The target is a WxcM-like protein from Arcicella, possibly just one domain of it: MAKLIILPQFIDERGELTVVENLFPHNYKSVCFIKNADGFVRERESKKKSHQALICINGSVDVSVKLNGKIQTYTLSSSNQCLLLKPEEWNILDNFKNNAILLVASNENYAIGDL

The starting design is a 68-residue minibinder: MKKIKRIKILNTNEEDVEPGAKEYFDLLLKDEEDENIFEVGLGDDDIDVFDFEDAKRILIVVELEDEN

Modelled complex:
């Protein structure tokens, strides 16, 4: 089951610092940034052994998660919101808005085609 | 609205950063090269990828333009 959490953050007039730690039982092996995606839809198939954390660090994006034939949609619109995806959860990234930048952290190294 | 000037990520396994978020923020805002600090390209590329060997903590710094 996907889970939405709030990350520790420091904010001032210069910007923000966000801390990503202890979100799943493995060390992080990759971080990917998806940019320049306004108006595009990205369908992502489930990854059998990969945990992923999704954080929208600019703008907003909708994440639809399919679990047991049901679809639940989360809107990530603040950089302290983190959506935790479990292995084998399918998801669709849609509705990138306002020059959205989506960070995807994973316990697996990136493989071409994963995004 | 303010524009993003830079995005940096820091891979840290512990003890790299003192308690207190401002001190971490100040460290990462410096224009210094470090093999554990990675800058995200804000150009035309759709996807940036950073692979790590063993990262327990990722710090993400978004620096805003000093405008207006």
């Amino acid at each position: 089951m996907a889970k939405l959490i709030i990350l520790p953050q420091f904010i001032d007039e210069r910007g923000e610092l966000t801390v990503v730690e202890n979100l799943f039982p493995h060390n992080y092996k990759s971080v990917c940034f998806i940019k320049n995606a306004d108006g595009f839809v990205r369908e992502r198939e489930s990854k059998k052994k990969s945990h992923q954390a999704l954080i929208c660090i600019n703008g907003s994006v909708d994440v639809s998660v399919k679990l047991n034939g049901k679809i639940q949609t989360y809107t990530l619109s603040s950089s302290n919101q983190c959506l935790l995806l479990k292995p084998e959860e399918w998801n669709i990234l849609d509705n990138f808005k306002n020059n959205a930048i989506l960070l995807v952290a994973s316990n697996e190294n990136y493989a071409i085609g994963d995004l | 609205m303010k524009k993003i000037k830079r995005i940096k990520i820091l891979n840290t396994n512990e003890e790299d950063v003192e308690p207190g978020a401002k001190e971490y923020f100040d460290l990462l805002l410096k224009d210094e090269e470090d093999e554990n600090i990675f800058e995200v390209g804000l150009g035309d590329d759709d996807i940036d990828v950073f692979d790590f060997e063993d990262a327990k903590r990722i710090l993400i710094v978004v620096e805003l333009e000093d405008e207006n």

The site is mostly exposed target strands. Binder strand 3 pairs its backbone with target V31 and F33, while strand 4 pairs with target E16, T18 and V20. The binder's helix lies against target F10, R14 and L17.

Every structure and outcome here is a computed prediction, with no affinity experiments behind it. Each step mutates the binder and is compared with the working design, the best so far.

Problem: Step 1 makes K22->P, F38->Y and D51->N. Binder K22 rests on target F10, F38 has no steady contact, and D51 meets target N109 and the Y110 backbone. Does predicted binding rise?

Solution: No, it stays flat, and the starting design remains. N51 adds packing on target Y110, but the helix loses its hold on target F10, so the changes may offset each other.

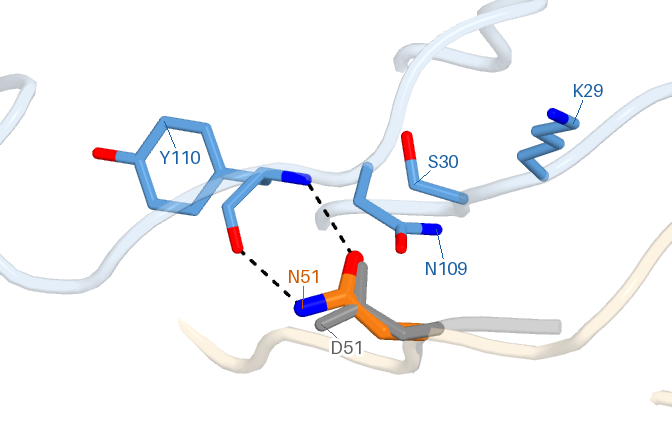
D51->N near target N109 and Y110, with the old side chain gray, the new one orange and target residues blue. In every panel, a dashed line is a polar contact in that particular model; only those that persist from model to model count as bonds in the text.

Problem: Step 2 tries I47->W, F52->D and R57->Y. Binder I47 touches target L115, F52 covers target K29, S30 and V31, and R57 forms a salt bridge with target E21. Is the binder predicted to stick better?

Solution: No, it fares far worse and is dropped. No reliable bound structure emerges. Putting a charge where a ring covers target V31 is a plausible cause, though the other mutations may contribute.

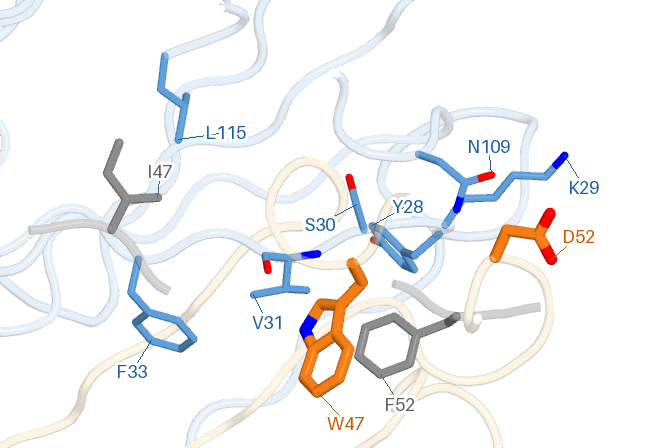
F52->D and I47->W laid onto the earlier pose, near target K29, V31 and L115.

Problem: Step 3 introduces F25->R, D44->F and L64->A. Binder F25 spreads from target F10 to L17, D44 hydrogen-bonds to target N36, and L64 pairs with target R14. Is the variant predicted to be stronger or weaker?

Solution: Weaker, so it is discarded. R25 gains a salt bridge to target D12 but sits near the like-charged R14, while F44 and A64 only graze the target. One ion pair probably cannot replace the lost packing and hydrogen bonds.

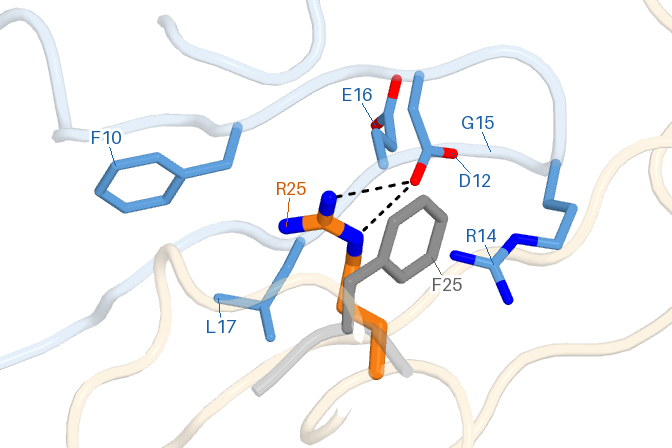
F25->R among target F10, D12, R14 and L17.

Problem: Step 4 combines E18->Q, Y24->L, L29->A and V61->A. Binder E18 has no steady contact, Y24 grazes target L17, V61 packs against it, and L29 leans on target R14. Determine whether predicted binding rises.

Solution: Yes, it rises, and this becomes the working design. L24 settles against target F10, E16 and L17, although both alanines give up packing. Leucine may fit this partly greasy patch better than tyrosine, but no mutation is tested alone.

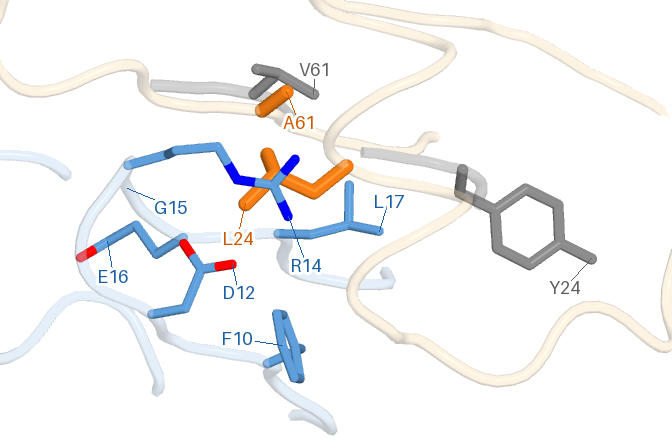
Y24->L and V61->A near target F10, E16 and L17, with the old binder laid onto the new pose.

Problem: Step 5 makes D44->Y, V49->S, I60->K and E63->I. Binder V49 lies on target C32 and Y110, and I60 on target V20, I57 and L103. D44 and E63 brush target N36 and R14, respectively. Does this improve predicted binding?

Solution: No, it makes it far worse, and the variant is rejected without a trustworthy pose. Burying lysine among hydrophobic residues is likely costly, and serine offers less nonpolar surface than valine.

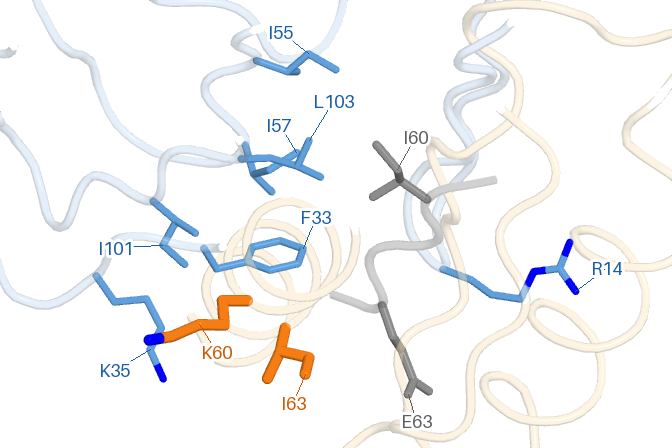
I60->K and E63->I laid onto the earlier pose, near target R14, I57 and L103.

Problem: Step 6 tries F38->Y, D48->E and R57->A. Binder F38 makes no steady contact, D48 forms a salt bridge with target K35, and R57 forms one with target E21. Stronger or weaker in the prediction?

Solution: Neither, about on par, so nothing carries forward. E48 keeps its salt bridge and its backbone pairing with target F33. A57 still touches target E21, and the lost ion pair appears dispensable.

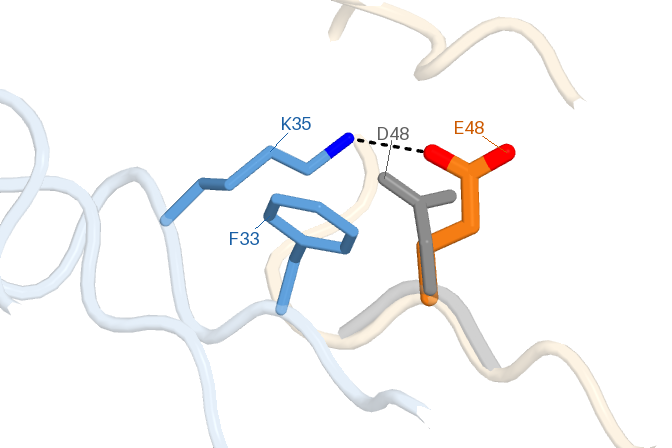
D48->E beside target F33 and K35.

Problem: Step 7 brings I7->F, F50->A and D54->I. Binder I7 and F50 both press on target F33, while D54 touches target N27. Determine whether predicted binding rises.

Solution: No, it falls sharply, and the variant is dropped. F7 lies on target I57 and I101, I54 stays on target N27, and A50 keeps only its backbone bond. Neither F7 nor A50 packs against target F33, a likely source of the loss.

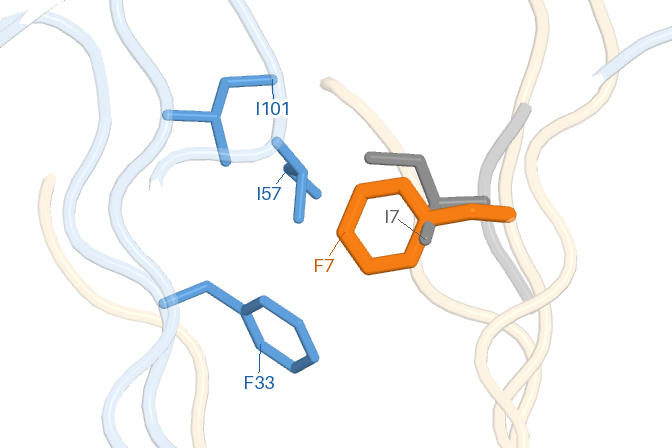
I7->F near target F33, I57 and I101.

Problem: Step 8 makes E15->F, L27->M, K56->W and L59->M. Binder L59 rests on target V19. E15, L27 and K56 only skim the target, around E21, L17 and N27, respectively. Is the binder predicted to stick better?

Solution: No, binding worsens, and the working design stands. M59 adds target L17, but F15 and M27 find no steady partner and W56 still just skims. The weakening may reflect binder L24 and F52 slipping off target F10 and Y28, respectively.

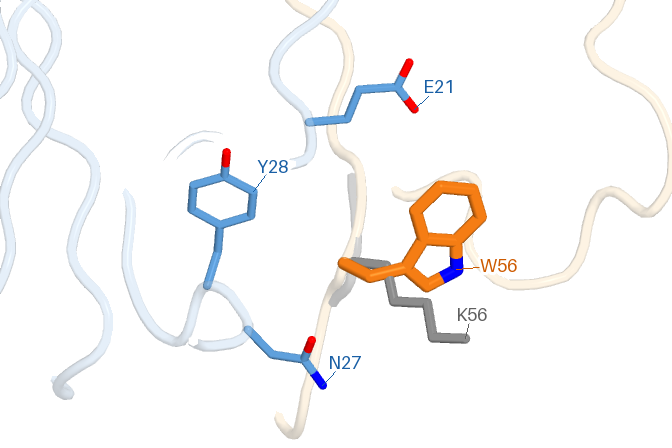
K56->W near target E21, N27 and Y28.

Problem: Step 9 tests I7->D, D45->Q and K56->Y. Binder I7 sits on target F33 and I101, D45 makes backbone hydrogen bonds with target K35 and N36, and K56 brushes target N27 and Y28. Is this predicted to be stronger or weaker?

Solution: Much weaker, with no dependable pose, so it is discarded. Aspartate is the natural suspect, since a charge is poorly suited to this hydrophobic surface.

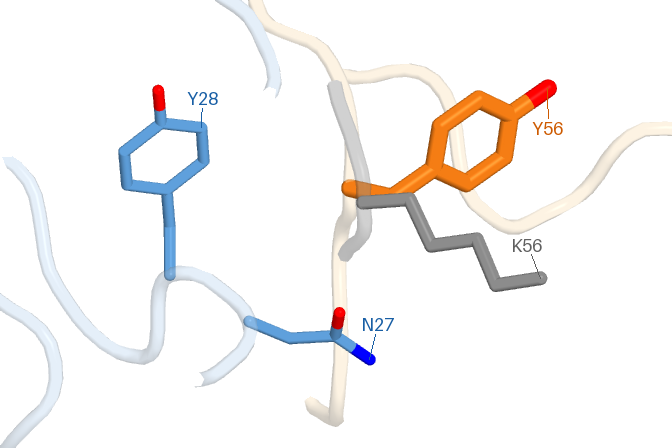
K56->Y near target N27 and Y28.

Problem: Step 10 combines A29->L, D48->E and R57->A. Binder A29 has no steady contact, while D48 and R57 form salt bridges with target K35 and E21, respectively. Does predicted binding rise?

Solution: Yes, and all three mutations enter the working design. L29 again leans on target R14, E48 keeps its bridge, and binder D16 gains a backbone hydrogen bond with target E21. The other two mutations are part of the neutral step 6, which points to leucine, although step 4 improves despite removing it.

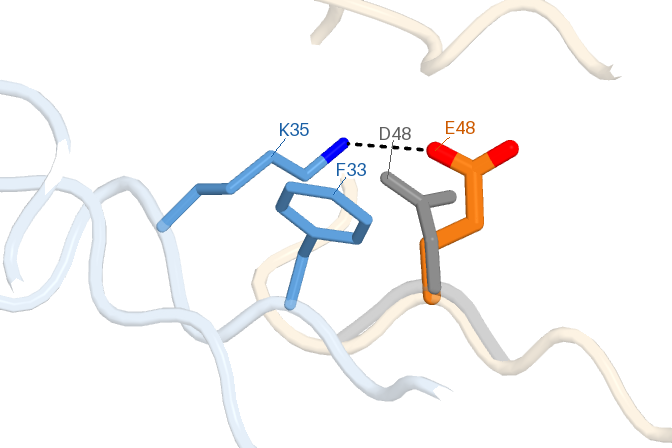
D48->E with target F33 and K35.

Problem: Step 11 makes E15->D, Q18->G, A21->P and D51->N. Binder Q18 touches target P8, and D51 meets target N109 and Y110. E15 grazes target E21, and A21 grazes target F10. Do these changes help predicted binding?

Solution: No, they hurt, and none is kept. P21 packs against target F10 and N51 against target Y110, but G18 loses target P8 and binder D16 releases target E21. Glycine and proline may unsettle the loop and the start of the helix.

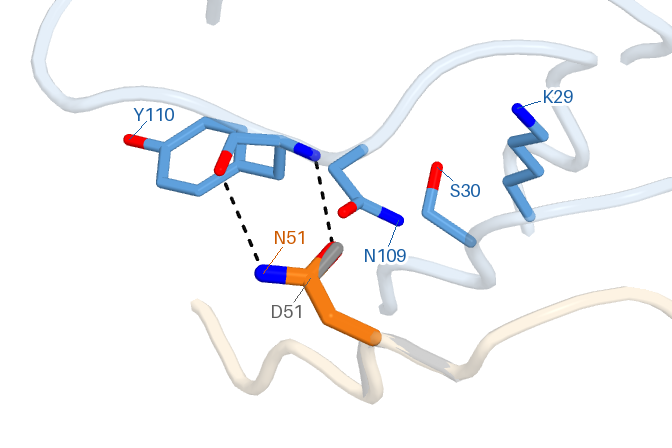
D51->N beside target N109 and Y110.

Problem: Step 12 tries I9->L, K22->L, L29->I and D44->L. Binder I9 touches target V31 and F33, K22 target F10, L29 target R14, and D44 target N36. Is the predicted binding stronger or weaker?

Solution: Weaker, so the variant is set aside. I29 and L44 preserve their contacts, but L9 loses target F33 and L22 hardly reaches target F10. Side-chain shape may matter here as well as hydrophobicity.

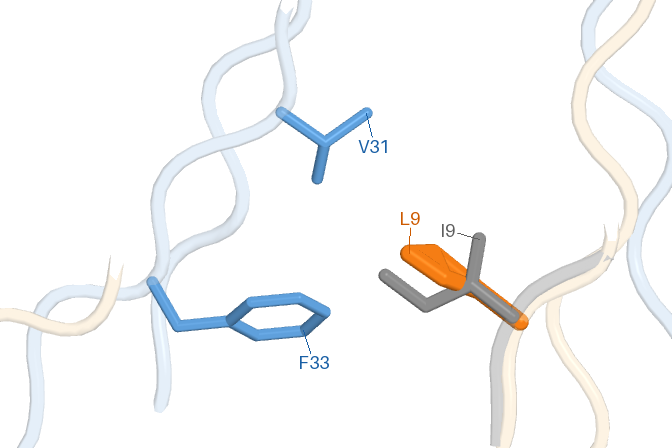
I9->L near target V31 and F33.

Problem: Step 13 introduces K2->Y, A21->D and E48->S. Binder K2 hydrogen-bonds to the backbone of target E13, A21 grazes target F10 and L17, and E48 forms a salt bridge with target K35. Determine whether predicted binding rises.

Solution: No, it falls steeply, and the variant is rejected. Y2 loses its contact, S48 trades the salt bridge for a hydrogen bond, and D21 places a charge beside hydrophobic residues. Any of these could contribute.

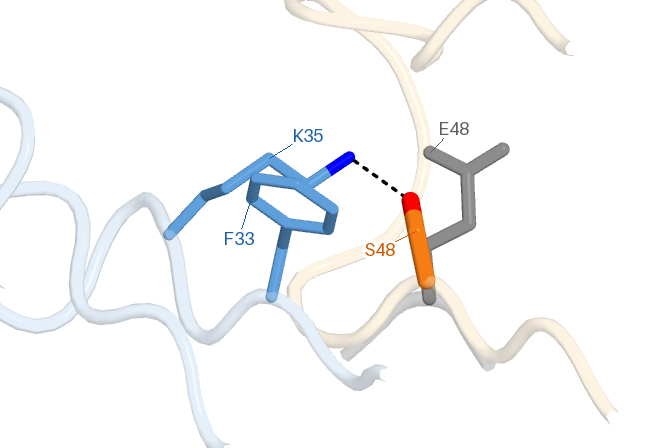
E48->S beside target F33 and K35.

Problem: Step 14 makes I7->V, I9->Q, Q18->D and K22->A. Binder I7 and I9 share target F33, Q18 touches target P8, and K22 rests on target F10. Is the binder predicted to hold on better?

Solution: No, it does far worse and is dropped. V7 keeps target I57 and Q9 keeps target V31, but both leave F33. D18 loses its contact, while A22 retains its own. As in steps 7 and 12, uncovering target F33 looks costly.

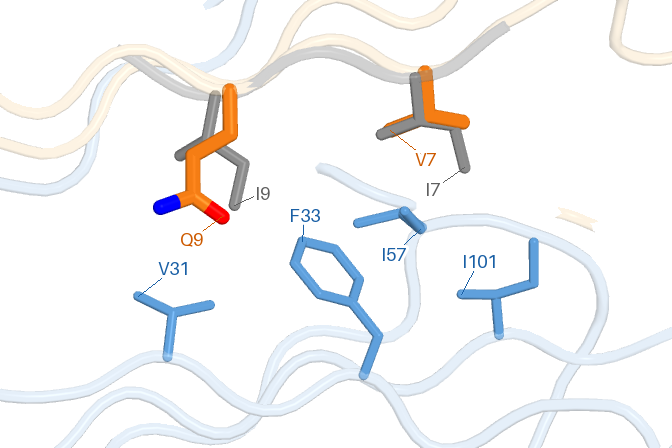
I7->V and I9->Q near target V31, F33 and I57.

Problem: Step 15 combines N11->I, E32->V, D51->N and D54->E. Binder N11 and E32 have no steady contacts, D51 meets target N109 and Y110, and D54 touches target N27. Stronger or weaker in the prediction?

Solution: Stronger, and this becomes the working design. N51 adds packing on target Y110, and E54 adds a hydrogen bond to target N27. I11 and V32 stay off the interface, so any benefit from them would be indirect.

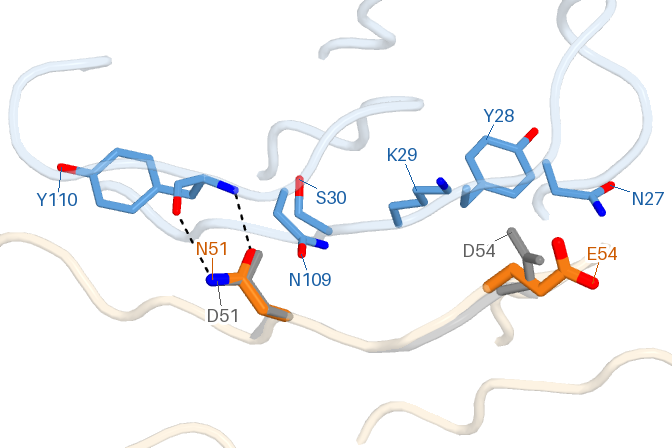
D51->N and D54->E near target N27, N109 and Y110.

Problem: Step 16 tries D16->S, K22->R, D44->E and E63->M. Binder D16 and D44 make backbone hydrogen bonds with target E21 and N36, respectively. K22 rests on target F10, and E63 brushes target R14. Does predicted binding rise?

Solution: No, it drops a long way, and nothing is kept. S16, R22 and M63 have no steady contacts, and E44 switches to target K35. The pose shifts, with binder strand 1 now pairing with target E16. The contacts do not reveal which mutation drives this.

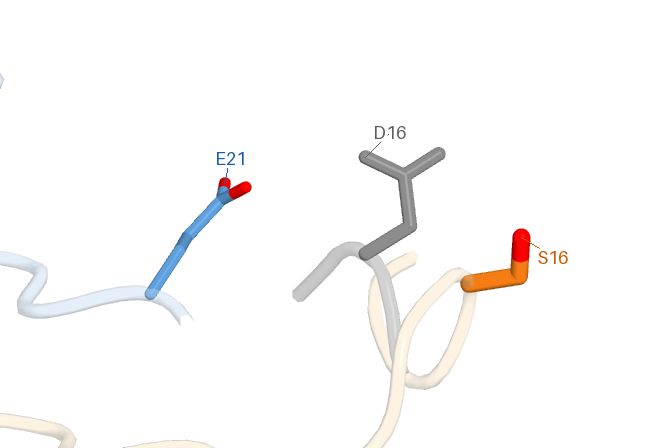
D16->S near target E21.

Problem: Step 17 makes L29->E, F52->Y and E53->Y. Binder L29 leans on target R14, F52 covers target Y28 through V31, and E53 grazes target K29. Does this make for better predicted binding?

Solution: No, far worse, so it is discarded. E29 gains a salt bridge to target R14 and Y53 still just grazes, but Y52 keeps only its backbone bond to target K29. The added hydroxyl may not fit where phenylalanine does, echoing the polar substitution in step 2.

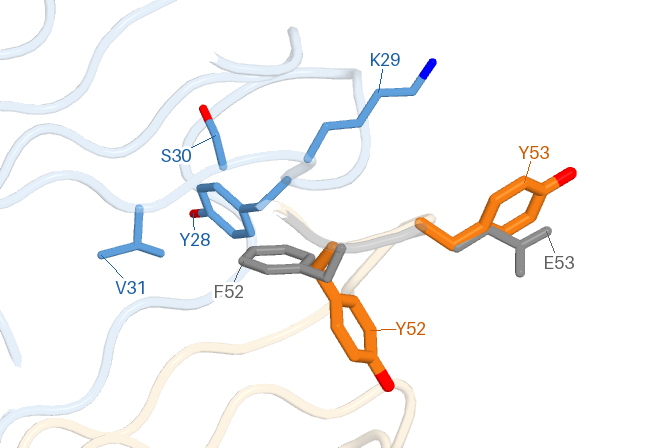
F52->Y and E53->Y beside target Y28, K29, S30 and V31.

Problem: Step 18 tests G20->Y, N51->D and E54->D. Binder G20 has no steady contact, N51 lies against target N109 and Y110, and E54 hydrogen-bonds to target N27. Is the variant predicted to be stronger or weaker?

Solution: Neither, about on par, and the working design stays. Y20 finds no partner, D51 loses packing on target Y110, and D54 keeps the hydrogen bond. These reversals seem to cost little, so the gain in step 15 may owe something to I11 or V32, which contacts cannot explain.

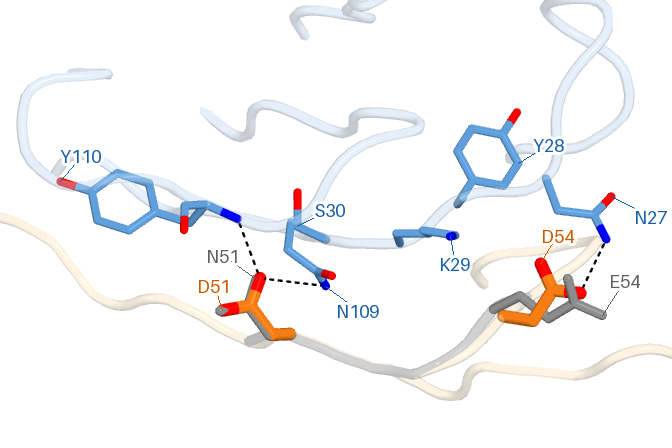
N51->D and E54->D near target N27, N109 and Y110.

The best design comes from step 15, with a confidently modelled interface and predicted binding far better than the start: MKKIKRIKILITNEEDVQPGAKELFDLLLKDVEDENIFEVGLGDDDIEVFNFEEAKAILIAVELEDEN

It carries N11->I, E18->Q, Y24->L, E32->V, D48->E, D51->N, D54->E, R57->A and V61->A.

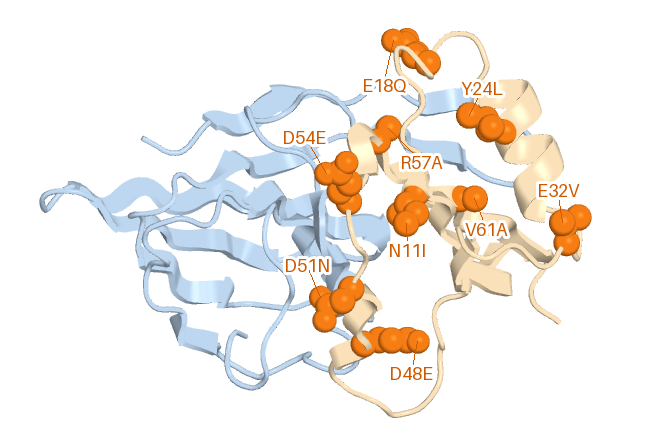
The final complex, with the target pale blue, the binder pale orange and side chains that differ from the start as orange spheres.

The predictions favor a binder that pairs strands 3 and 4 with the target's backbone and covers the hydrophobic surface nearby. That means binder I7, I9 and F50 around target V31, F33 and I57, V49 on target C32 and Y110, F52 over target Y28 through V31, and I60 on target L103. On the helix, they favor F25 against target F10 and L17, and probably L29 against target R14.

At the polar edges, they favor K2 near target E13 and an acidic residue at binder position 48 for target K35. Binder positions 51, 54 and 57 are more forgiving. Since mutations come in groups, each preference is an inference, but the predictions argue against putting charges into hydrophobic contacts, uncovering target F33, or giving up broad packing for a new salt bridge.